# Reading an antibody interface, one change at a time

Our target is the UPF0033 domain-containing protein from Alphaproteobacteria, with this sequence: MIEEHDFIGLKCPLPVLKAKRVLKNLIKGKKVTFISDDPASPIDFTHFSENEGYEISIKSTSKGIHYFTMYKNET

We start from an antibody Fv, a heavy and a light chain, each numbered sequentially as shown: VH: EVQLVESGGGLVQPGRSLRLSCTTSGFTFSDYIISWFRQAPGKGLEWVGFIYPKFKGYTAEYAAFVKGRFTISRDDSRSIAYLQMTSLKPEDTAVYYCSRIGFFSLKADYWGQGTLVTVSS VL: DILMTQTPLSLSVTPGQPASISCKSSQSLLEKFGLEEPYWYLQKPGQSPQLLIYEVSNRFSGVPERFSGSGSGTDFTLKIRRVEAEDVGVYYCMQTNEVPYTFGQGTKVEIK

In silico complex, binder last:
């Protein structure tokens, strides 16, 4: 089961900022999913993952709900 | 060392325009939000607005009192941000500060020394 | 808009004595996963603001250990364990939970 964090209702940059705090303590190789309905979140999370070296998978619904599954590779 | 230096303040008549500059050094300017704050003489601090970095399309947010009159812009190649003020009113009289805000921290950790804008006839 | 209300607005302290400044927000700043504000700033006489405390209780680089922040939800406190002469100035709390970013009115701390 992948740990999930619900950030629906939060606006840029709060979803990615809160995700950063969760990811700071994440054990390498473990996956976590963040949920956001802010249209800005895909850009924010993509930029964050590139800057910090996280793997990211983005899935979005037709209702504008975004799921960001992230982890960091071991070594 | 991180530095921000405001310039361009002065005495202007009501209804006139003025452009402030925030010249920066000692950090990767293109990674940061640049925010303007102000402080009227003898009063508290007030947020004016900020401009996002390039990856957010350089979009800006403004306090309600300045919407439509002030425009924030930046030149990442020169590490300078600007506050263009138009239709100035006496209540805009203040020391104007710029500060950097980390996008992933929201800390306004370093501030300039401020530049005084006086709007008076 | 989130209103930040500071009390007291003025505080006169004997050197070496503690000081406590309250900041209340009009909306809860508690976030489900740990983004709790506020930020605390000191503006010394004739100077620009300097960051003291970020994210409720974290001291910024170079801030003496006598400064501490605490609180949750709507109620937040800055404490100075033993006030020194260099601590005089106006203290502000600020929230960044939503735009517009807002400050408390300020608390002027003086030595008596």

Every structure here, and every verdict on binding, comes out of a computer and not from the lab.

## Light-chain L35 to D

The first change is L to D at position 35 of the light chain, in CDR-L1. In the starting design, this leucine packs against the target's L17, K18 and R21.

Judged against the starting design, the L35D design's predicted hold on the target is looser, so we keep leucine. The new aspartate has no reliable modelled position. A likely reason for the loss is that a small, charged side chain gives up leucine's greasy packing, even with two basic target residues close by.

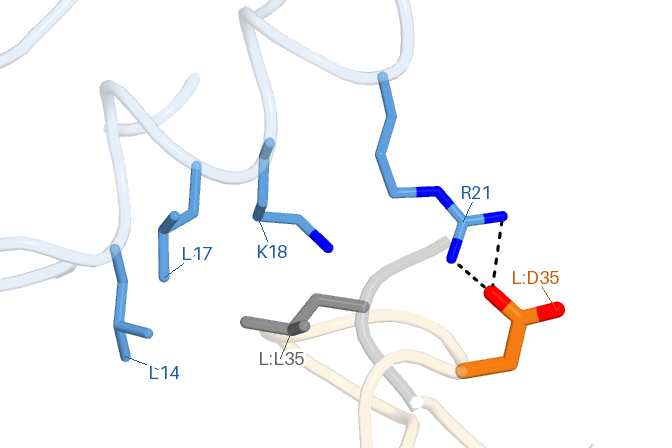
Light-chain L35D in close-up, with the old side chain in gray, the new one in orange and target residues L14, L17, K18 and R21 in blue. Dashes in these pictures mark polar contacts in a single prediction; some don't hold up in repeat predictions, and the text doesn't count them.

## Heavy-chain F55 to R, F103 to L and F104 to Y

Now three heavy-chain changes go in together: F to R at position 55, F to L at position 103 and F to Y at position 104. F55, in CDR-H2, packs on the target's I43 and H47. The other two sit in CDR-H3. F103 lies against C12, P13 and D44, while F104 packs on V16, K20, H47 and F48, and its backbone hydrogen-bonds to K20.

Were the binder to take on all three, the predicted result would be a loss of binding. The starting design stays in front. None of the new side chains is placed with confidence, so we can't say which change does the harm. One plausible factor is the loss of two aromatic rings, at 55 and 103.

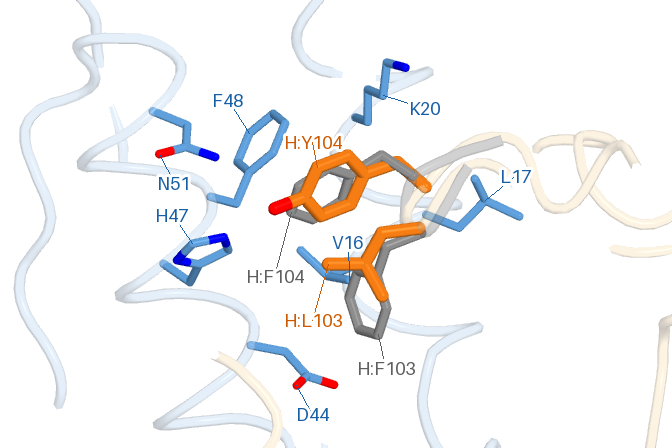
Heavy-chain F104Y and F103L, with the variant laid onto the earlier design's pose, near target residues V16, L17, K20, D44, H47, F48 and N51.

## Heavy-chain Y52 to V

Next comes a single change in CDR-H2, Y to V at heavy-chain position 52. The tyrosine makes only glancing contact with the target's C12 and P13.

Predicted affinity for Y52V: a decline from the best design so far, so tyrosine stays. Valine's position is uncertain, and such a light contact doesn't explain much. Perhaps the smaller side chain, with no ring and no hydroxyl, leaves this edge less well filled.

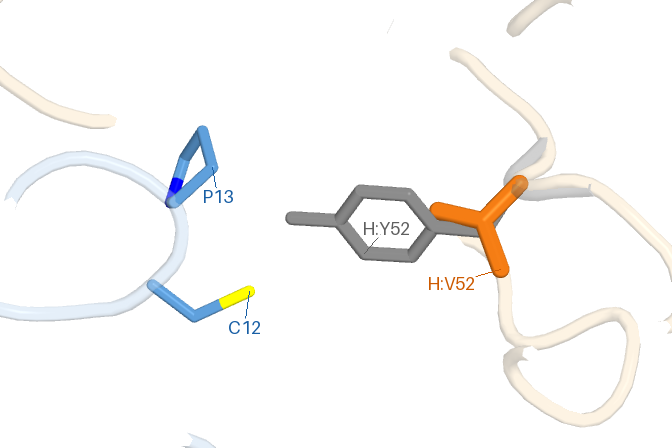
Heavy-chain Y52V, with the variant laid onto the earlier design's pose, beside target residues C12 and P13.

## Heavy-chain F55 to T

We return to heavy-chain position 55, this time alone, and change F to T. The phenylalanine still packs on the target's I43 and H47.

Judged against the best design so far, the F55T design is predicted to hold the target less firmly. F55 remains. The model doesn't settle on a pose for threonine, but the side chain is smaller and more polar, and probably covers I43 and H47 less well than an aromatic ring does.

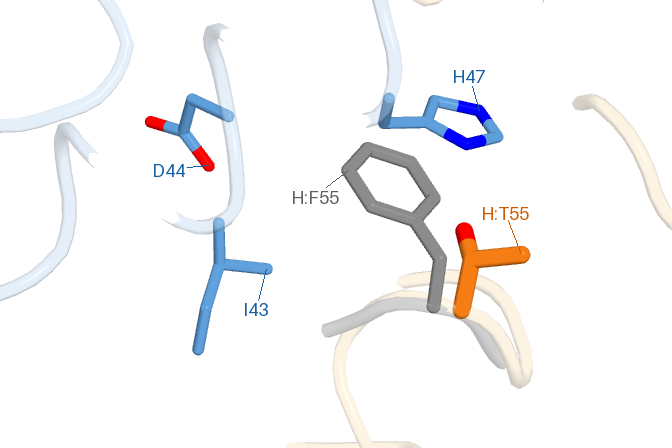
Heavy-chain F55T, with the variant laid onto the earlier design's pose, near target residues I43, D44 and H47.

## Heavy-chain Y52 to R and F55 to L, with light-chain L35 to V

This design carries three changes: Y to R at heavy-chain position 52, F to L at heavy-chain position 55 and L to V at light-chain position 35. Y52 grazes the target's C12 and P13, F55 packs on I43 and H47, and L35 packs on L17, K18 and R21.

With all three in place, the expected result is a loss of binding, and nothing is carried forward. The new contacts can't be read reliably, and the three effects can't be separated. Still, leucine at 55 and valine at 35 are both greasy, which suggests that being hydrophobic may not be enough at these positions. Shape may count too.

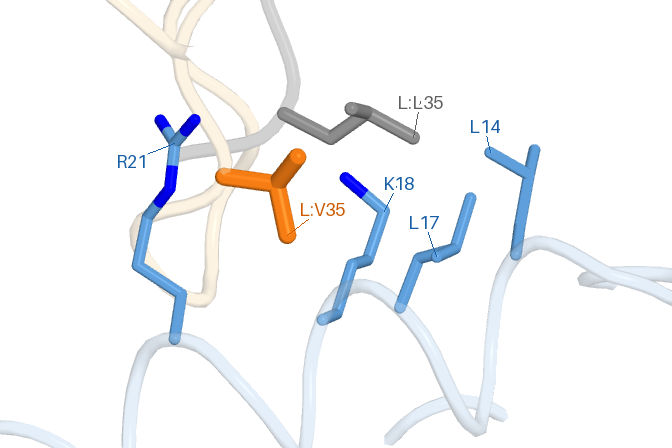
Light-chain L35V in close-up, with target residues L14, L17, K18 and R21.

## Light-chain E31 to W

Here light-chain position 31, in CDR-L1, changes from E to W. The glutamate packs against the target's K18.

Predicted affinity for E31W: again a decline from the best design so far, and E31 stays. The tryptophan has no dependable placement. The likely cost is electrical: the change removes a negative charge that lies beside a positively charged lysine.

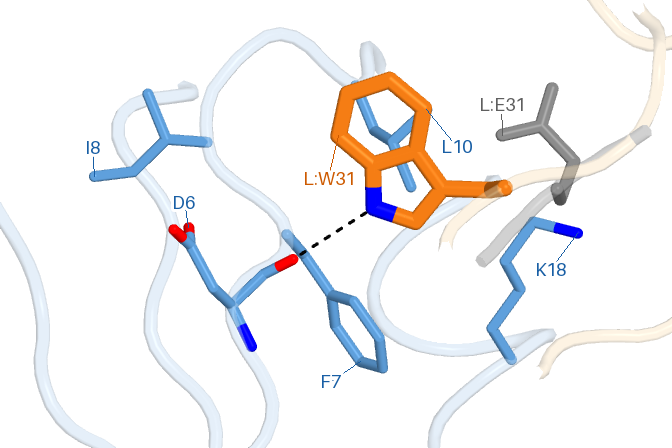
Light-chain E31W in close-up, with target residues D6, F7, I8, L10 and K18.

## Heavy-chain F55 to M, with light-chain K32 to R and F33 to V

Three more changes arrive together: F to M at heavy-chain position 55, K to R at light-chain position 32 and F to V at light-chain position 33. F55 packs on the target's I43 and H47. K32 just brushes D6, and F33 packs on H5 and F7.

Judged against the best design so far, this triple change is predicted to loosen the hold on the target, so it is set aside. No new contact is clear enough to interpret. K32R keeps its positive charge, while the other two changes each remove an aromatic ring, so those are the likelier sources of trouble. The design can't prove it.

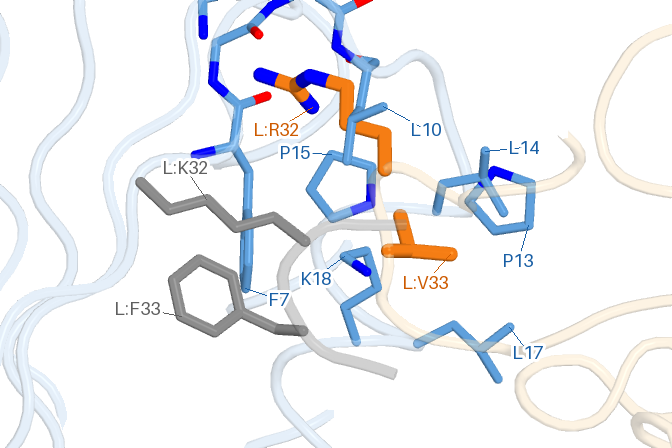
Light-chain K32R and F33V, with the variant laid onto the earlier design's pose, near target residues including F7, L10, L14, K18 and D37.

## Heavy-chain F103 to Y

At heavy-chain position 103, in CDR-H3, F becomes Y. The phenylalanine packs on the target's C12, P13 and D44.

Were the binder to take on this one change, the predicted result would be a large improvement in binding. Y103 becomes part of the best design so far. The tyrosine still packs on P13 and D44, though no longer on C12, and it now hydrogen-bonds to D44. Heavy-chain F104 also comes to rest against D44, while light-chain E55 loses its packing on R21 but keeps its salt bridge there. The likely gain is simple: tyrosine keeps the ring and adds a hydroxyl that can pair with an acidic residue.

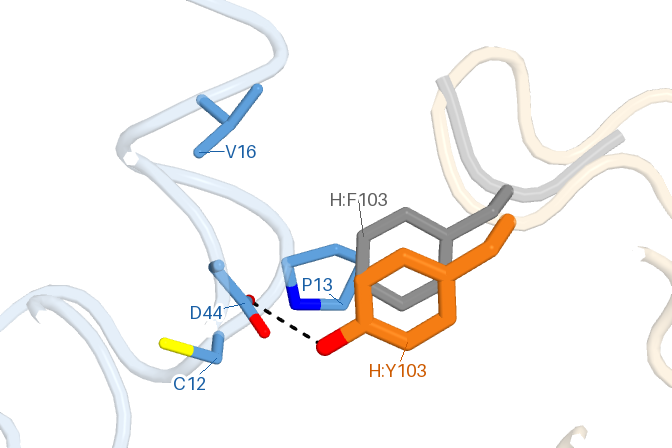
Heavy-chain F103Y in close-up, with target residues C12, P13, V16 and D44.

## Heavy-chain F55 to Y, with light-chain L35 to W and E55 to H

From this new design, three changes are made: F to Y at heavy-chain position 55, L to W at light-chain position 35 and E to H at light-chain position 55, in CDR-L2. Heavy-chain F55 packs on the target's I43 and H47. Light-chain L35 now packs on L14 and K18, and light-chain E55 forms a salt bridge with R21.

Predicted affinity for the trio: a steep decline from the best design so far. All three are dropped. None of the new side chains has a trustworthy position, and the blame can't be divided. Losing the glutamate's negative charge opposite R21 is one reasonable suspect.

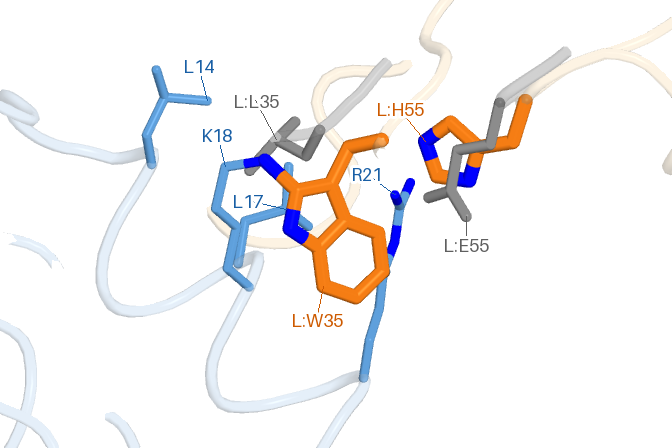
Light-chain L35W and E55H in close-up, with target residues L14, L17, K18 and R21.

## Heavy-chain S105 to M, with light-chain F33 to W and E37 to D

Now S becomes M at heavy-chain position 105, F becomes W at light-chain position 33 and E becomes D at light-chain position 37. S105 only skims the target's L17 and K20. F33 now packs on L14, and E37 forms a salt bridge with R21.

Judged against the best design so far, the combined design's predicted hold is much looser, and we don't keep it. M105 still only skims L17 and K20. W33 turns to H5 and F7 instead of L14, and D37 has no steady contact with the target. Light-chain E31 and E36 pick up K18, but light-chain L35 lets go of L14 and K18, and heavy-chain F104 leaves D44. Aspartate is shorter than glutamate, which may be why the link to R21 is lost, though the overall result belongs to all three changes.

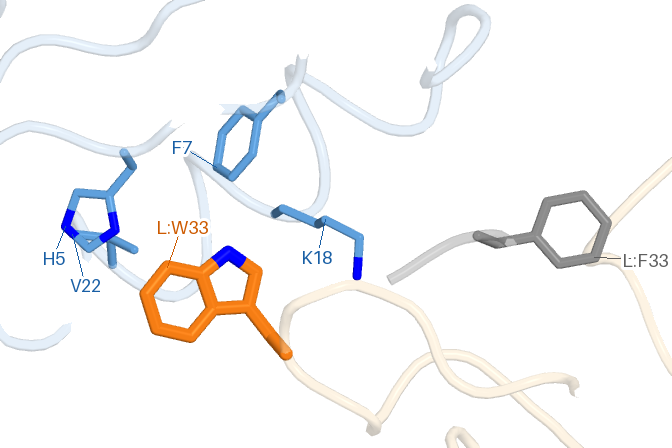
Light-chain F33W, with the old binder laid onto the new pose, near target residues H5, F7, K18 and V22.

## Light-chain L35 to P

Light-chain position 35 comes up again, alone, with L changed to P. The leucine packs on the target's L14 and K18.

Were the binder to take on proline here, the predicted result would be a loss of binding, so L35 stays. The proline's backbone hydrogen-bonds to R21, but the packing on L14 and K18 is gone. Elsewhere, light-chain F33 swaps L14 for D6 and F7, light-chain E37 loses its salt bridge with R21, and heavy-chain F55 loses I43. Proline restricts the backbone, so it may be reshaping the loop as well as replacing a side chain.

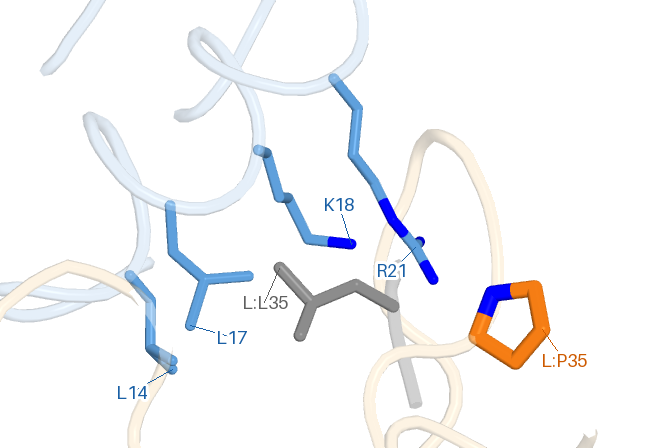
Light-chain L35P in close-up, with target residues L14, L17, K18 and R21.

## Heavy-chain F104 to Y, with light-chain L29 to F and P38 to I

This design combines F to Y at heavy-chain position 104 with two CDR-L1 changes, L to F at position 29 and P to I at position 38. F104 packs on the target's V16, D44, H47 and F48, with a backbone hydrogen bond to K20. Neither light-chain residue has a steady contact with the target.

Predicted affinity for the three together: an improvement over the best design so far. All three are carried forward. Y104 keeps its packing on V16, H47 and F48 and its backbone bond to K20. Its side chain adds hydrogen bonds to H47 and to the backbone of D44 and F48. Light-chain F33 gains a backbone hydrogen bond to K18, while L35 loses L14. The added hydroxyl is a likely contributor, but F29 and I38 still don't touch the target steadily, and their share is unknown.

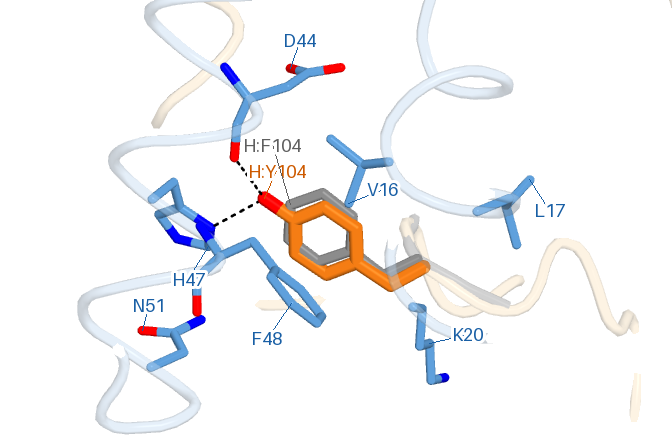
Heavy-chain F104Y in close-up, with target residues V16, L17, K20, D44, H47, F48 and N51.

## Light-chain F33 to L

At light-chain position 33, F changes to L. The phenylalanine now packs on the target's L10 and L14, and its backbone hydrogen-bonds to K18.

Judged against the best design so far, the F33L design's predicted hold is far looser, and phenylalanine stays. Leucine keeps L10 and the backbone bond but loses L14, which light-chain L35 picks up instead. The smaller side chain, without a ring, probably fills this greasy patch less well.

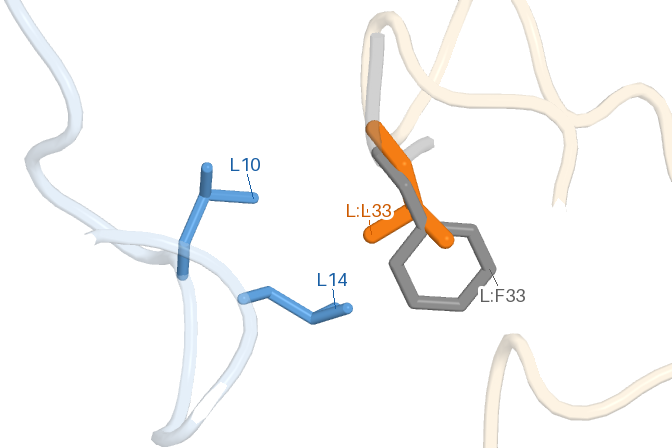
Light-chain F33L in close-up, with target residues L10 and L14.

## Light-chain L35 to Y

Back at light-chain position 35, L changes to Y. The leucine now packs on the target's K18 alone.

Were the binder to take on tyrosine here, the predicted result would be a marked loss of binding. We keep L35. Y35 actually touches more, packing on L14, L17 and K18. But light-chain F33 loses both L14 and its backbone bond to K18, so the bulkier ring may be crowding out its neighbor.

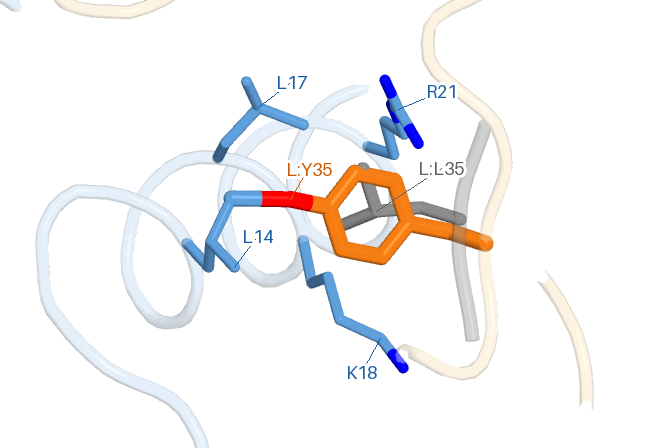
Light-chain L35Y in close-up, with target residues L14, L17, K18 and R21.

## Light-chain G34 to Y

Between those two residues, light-chain position 34 changes from G to Y. The glycine has only a slight contact with the target's K18.

Predicted affinity for G34Y: far below the best design so far, so glycine remains. The tyrosine touches K18 just as slightly, while neighboring F33 loses its backbone bond to K18. Glycine gives a loop unusual freedom, and a large side chain may disturb it.

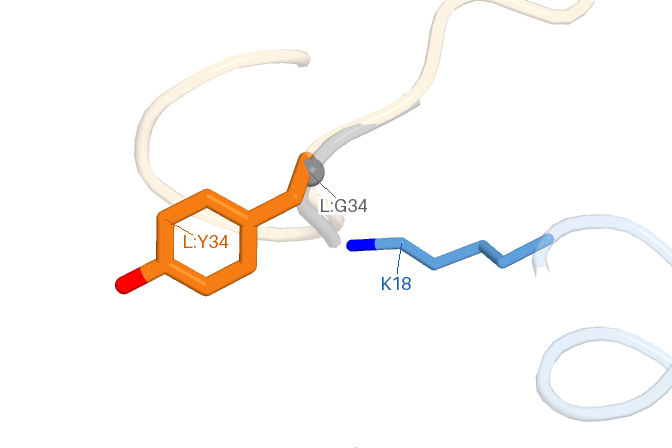
Light-chain G34Y in close-up, with target residue K18.

## The design we end with

The overall best is the design carrying heavy-chain F103Y and F104Y with light-chain L29F and P38I. It is predicted to bind far better than the start, with moderate confidence in its interface: VH: EVQLVESGGGLVQPGRSLRLSCTTSGFTFSDYIISWFRQAPGKGLEWVGFIYPKFKGYTAEYAAFVKGRFTISRDDSRSIAYLQMTSLKPEDTAVYYCSRIGYYSLKADYWGQGTLVTVSS VL: DILMTQTPLSLSVTPGQPASISCKSSQSFLEKFGLEEIYWYLQKPGQSPQLLIYEVSNRFSGVPERFSGSGSGTDFTLKIRRVEAEDVGVYYCMQTNEVPYTFGQGTKVEIK

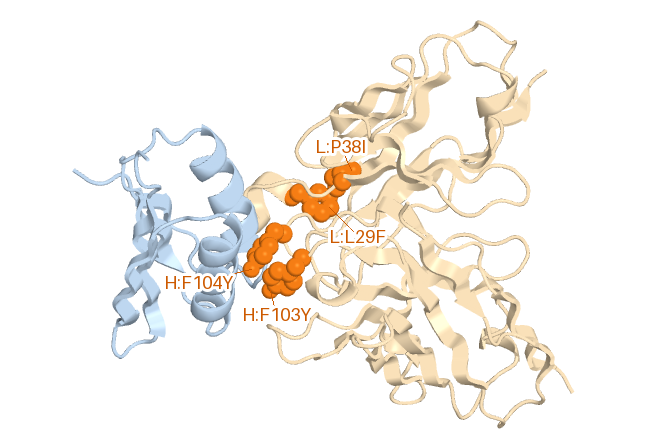
The whole final complex, with the target in pale blue, the binder in pale orange and the side chains that differ from the start as orange spheres.

## What this target wants from a binder

In the heavy chain, the predictions favor aromatic rings that can also hydrogen-bond in CDR-H3. Y103 meets P13 and D44, and its case is the clearest, because that change is tested alone. Y104 meets V16, H47 and F48, but its benefit comes bundled with two other changes. At position 55, keep phenylalanine against I43 and H47. Threonine loses on its own, while arginine, leucine, methionine and tyrosine lose only in company. Y52 is also worth keeping, despite its light touch.

In the light chain, the predictions favor F33 against L10 and L14, G34 beside it, and a leucine at 35. Aspartate, proline and tyrosine each fail alone at 35, so neither charge nor extra contact makes up for the change.

The target's basic residues, K18 and R21, call for acidic partners. E31 suits K18, and E37 and E55 pair with R21, though changes at those last two are tested only in groups. Heavy-chain K56, which pairs with D44, and L106, which packs on P13 and L17, are never varied, so their value is inferred from contacts alone.

What should we avoid? Trading rings for smaller side chains at heavy-chain 55 or light-chain 33, removing the negative charge at light-chain 31, and adding bulk at light-chain 34 or 35. And don't just count contacts: a new side chain can touch more of the target while its neighbor loses its grip.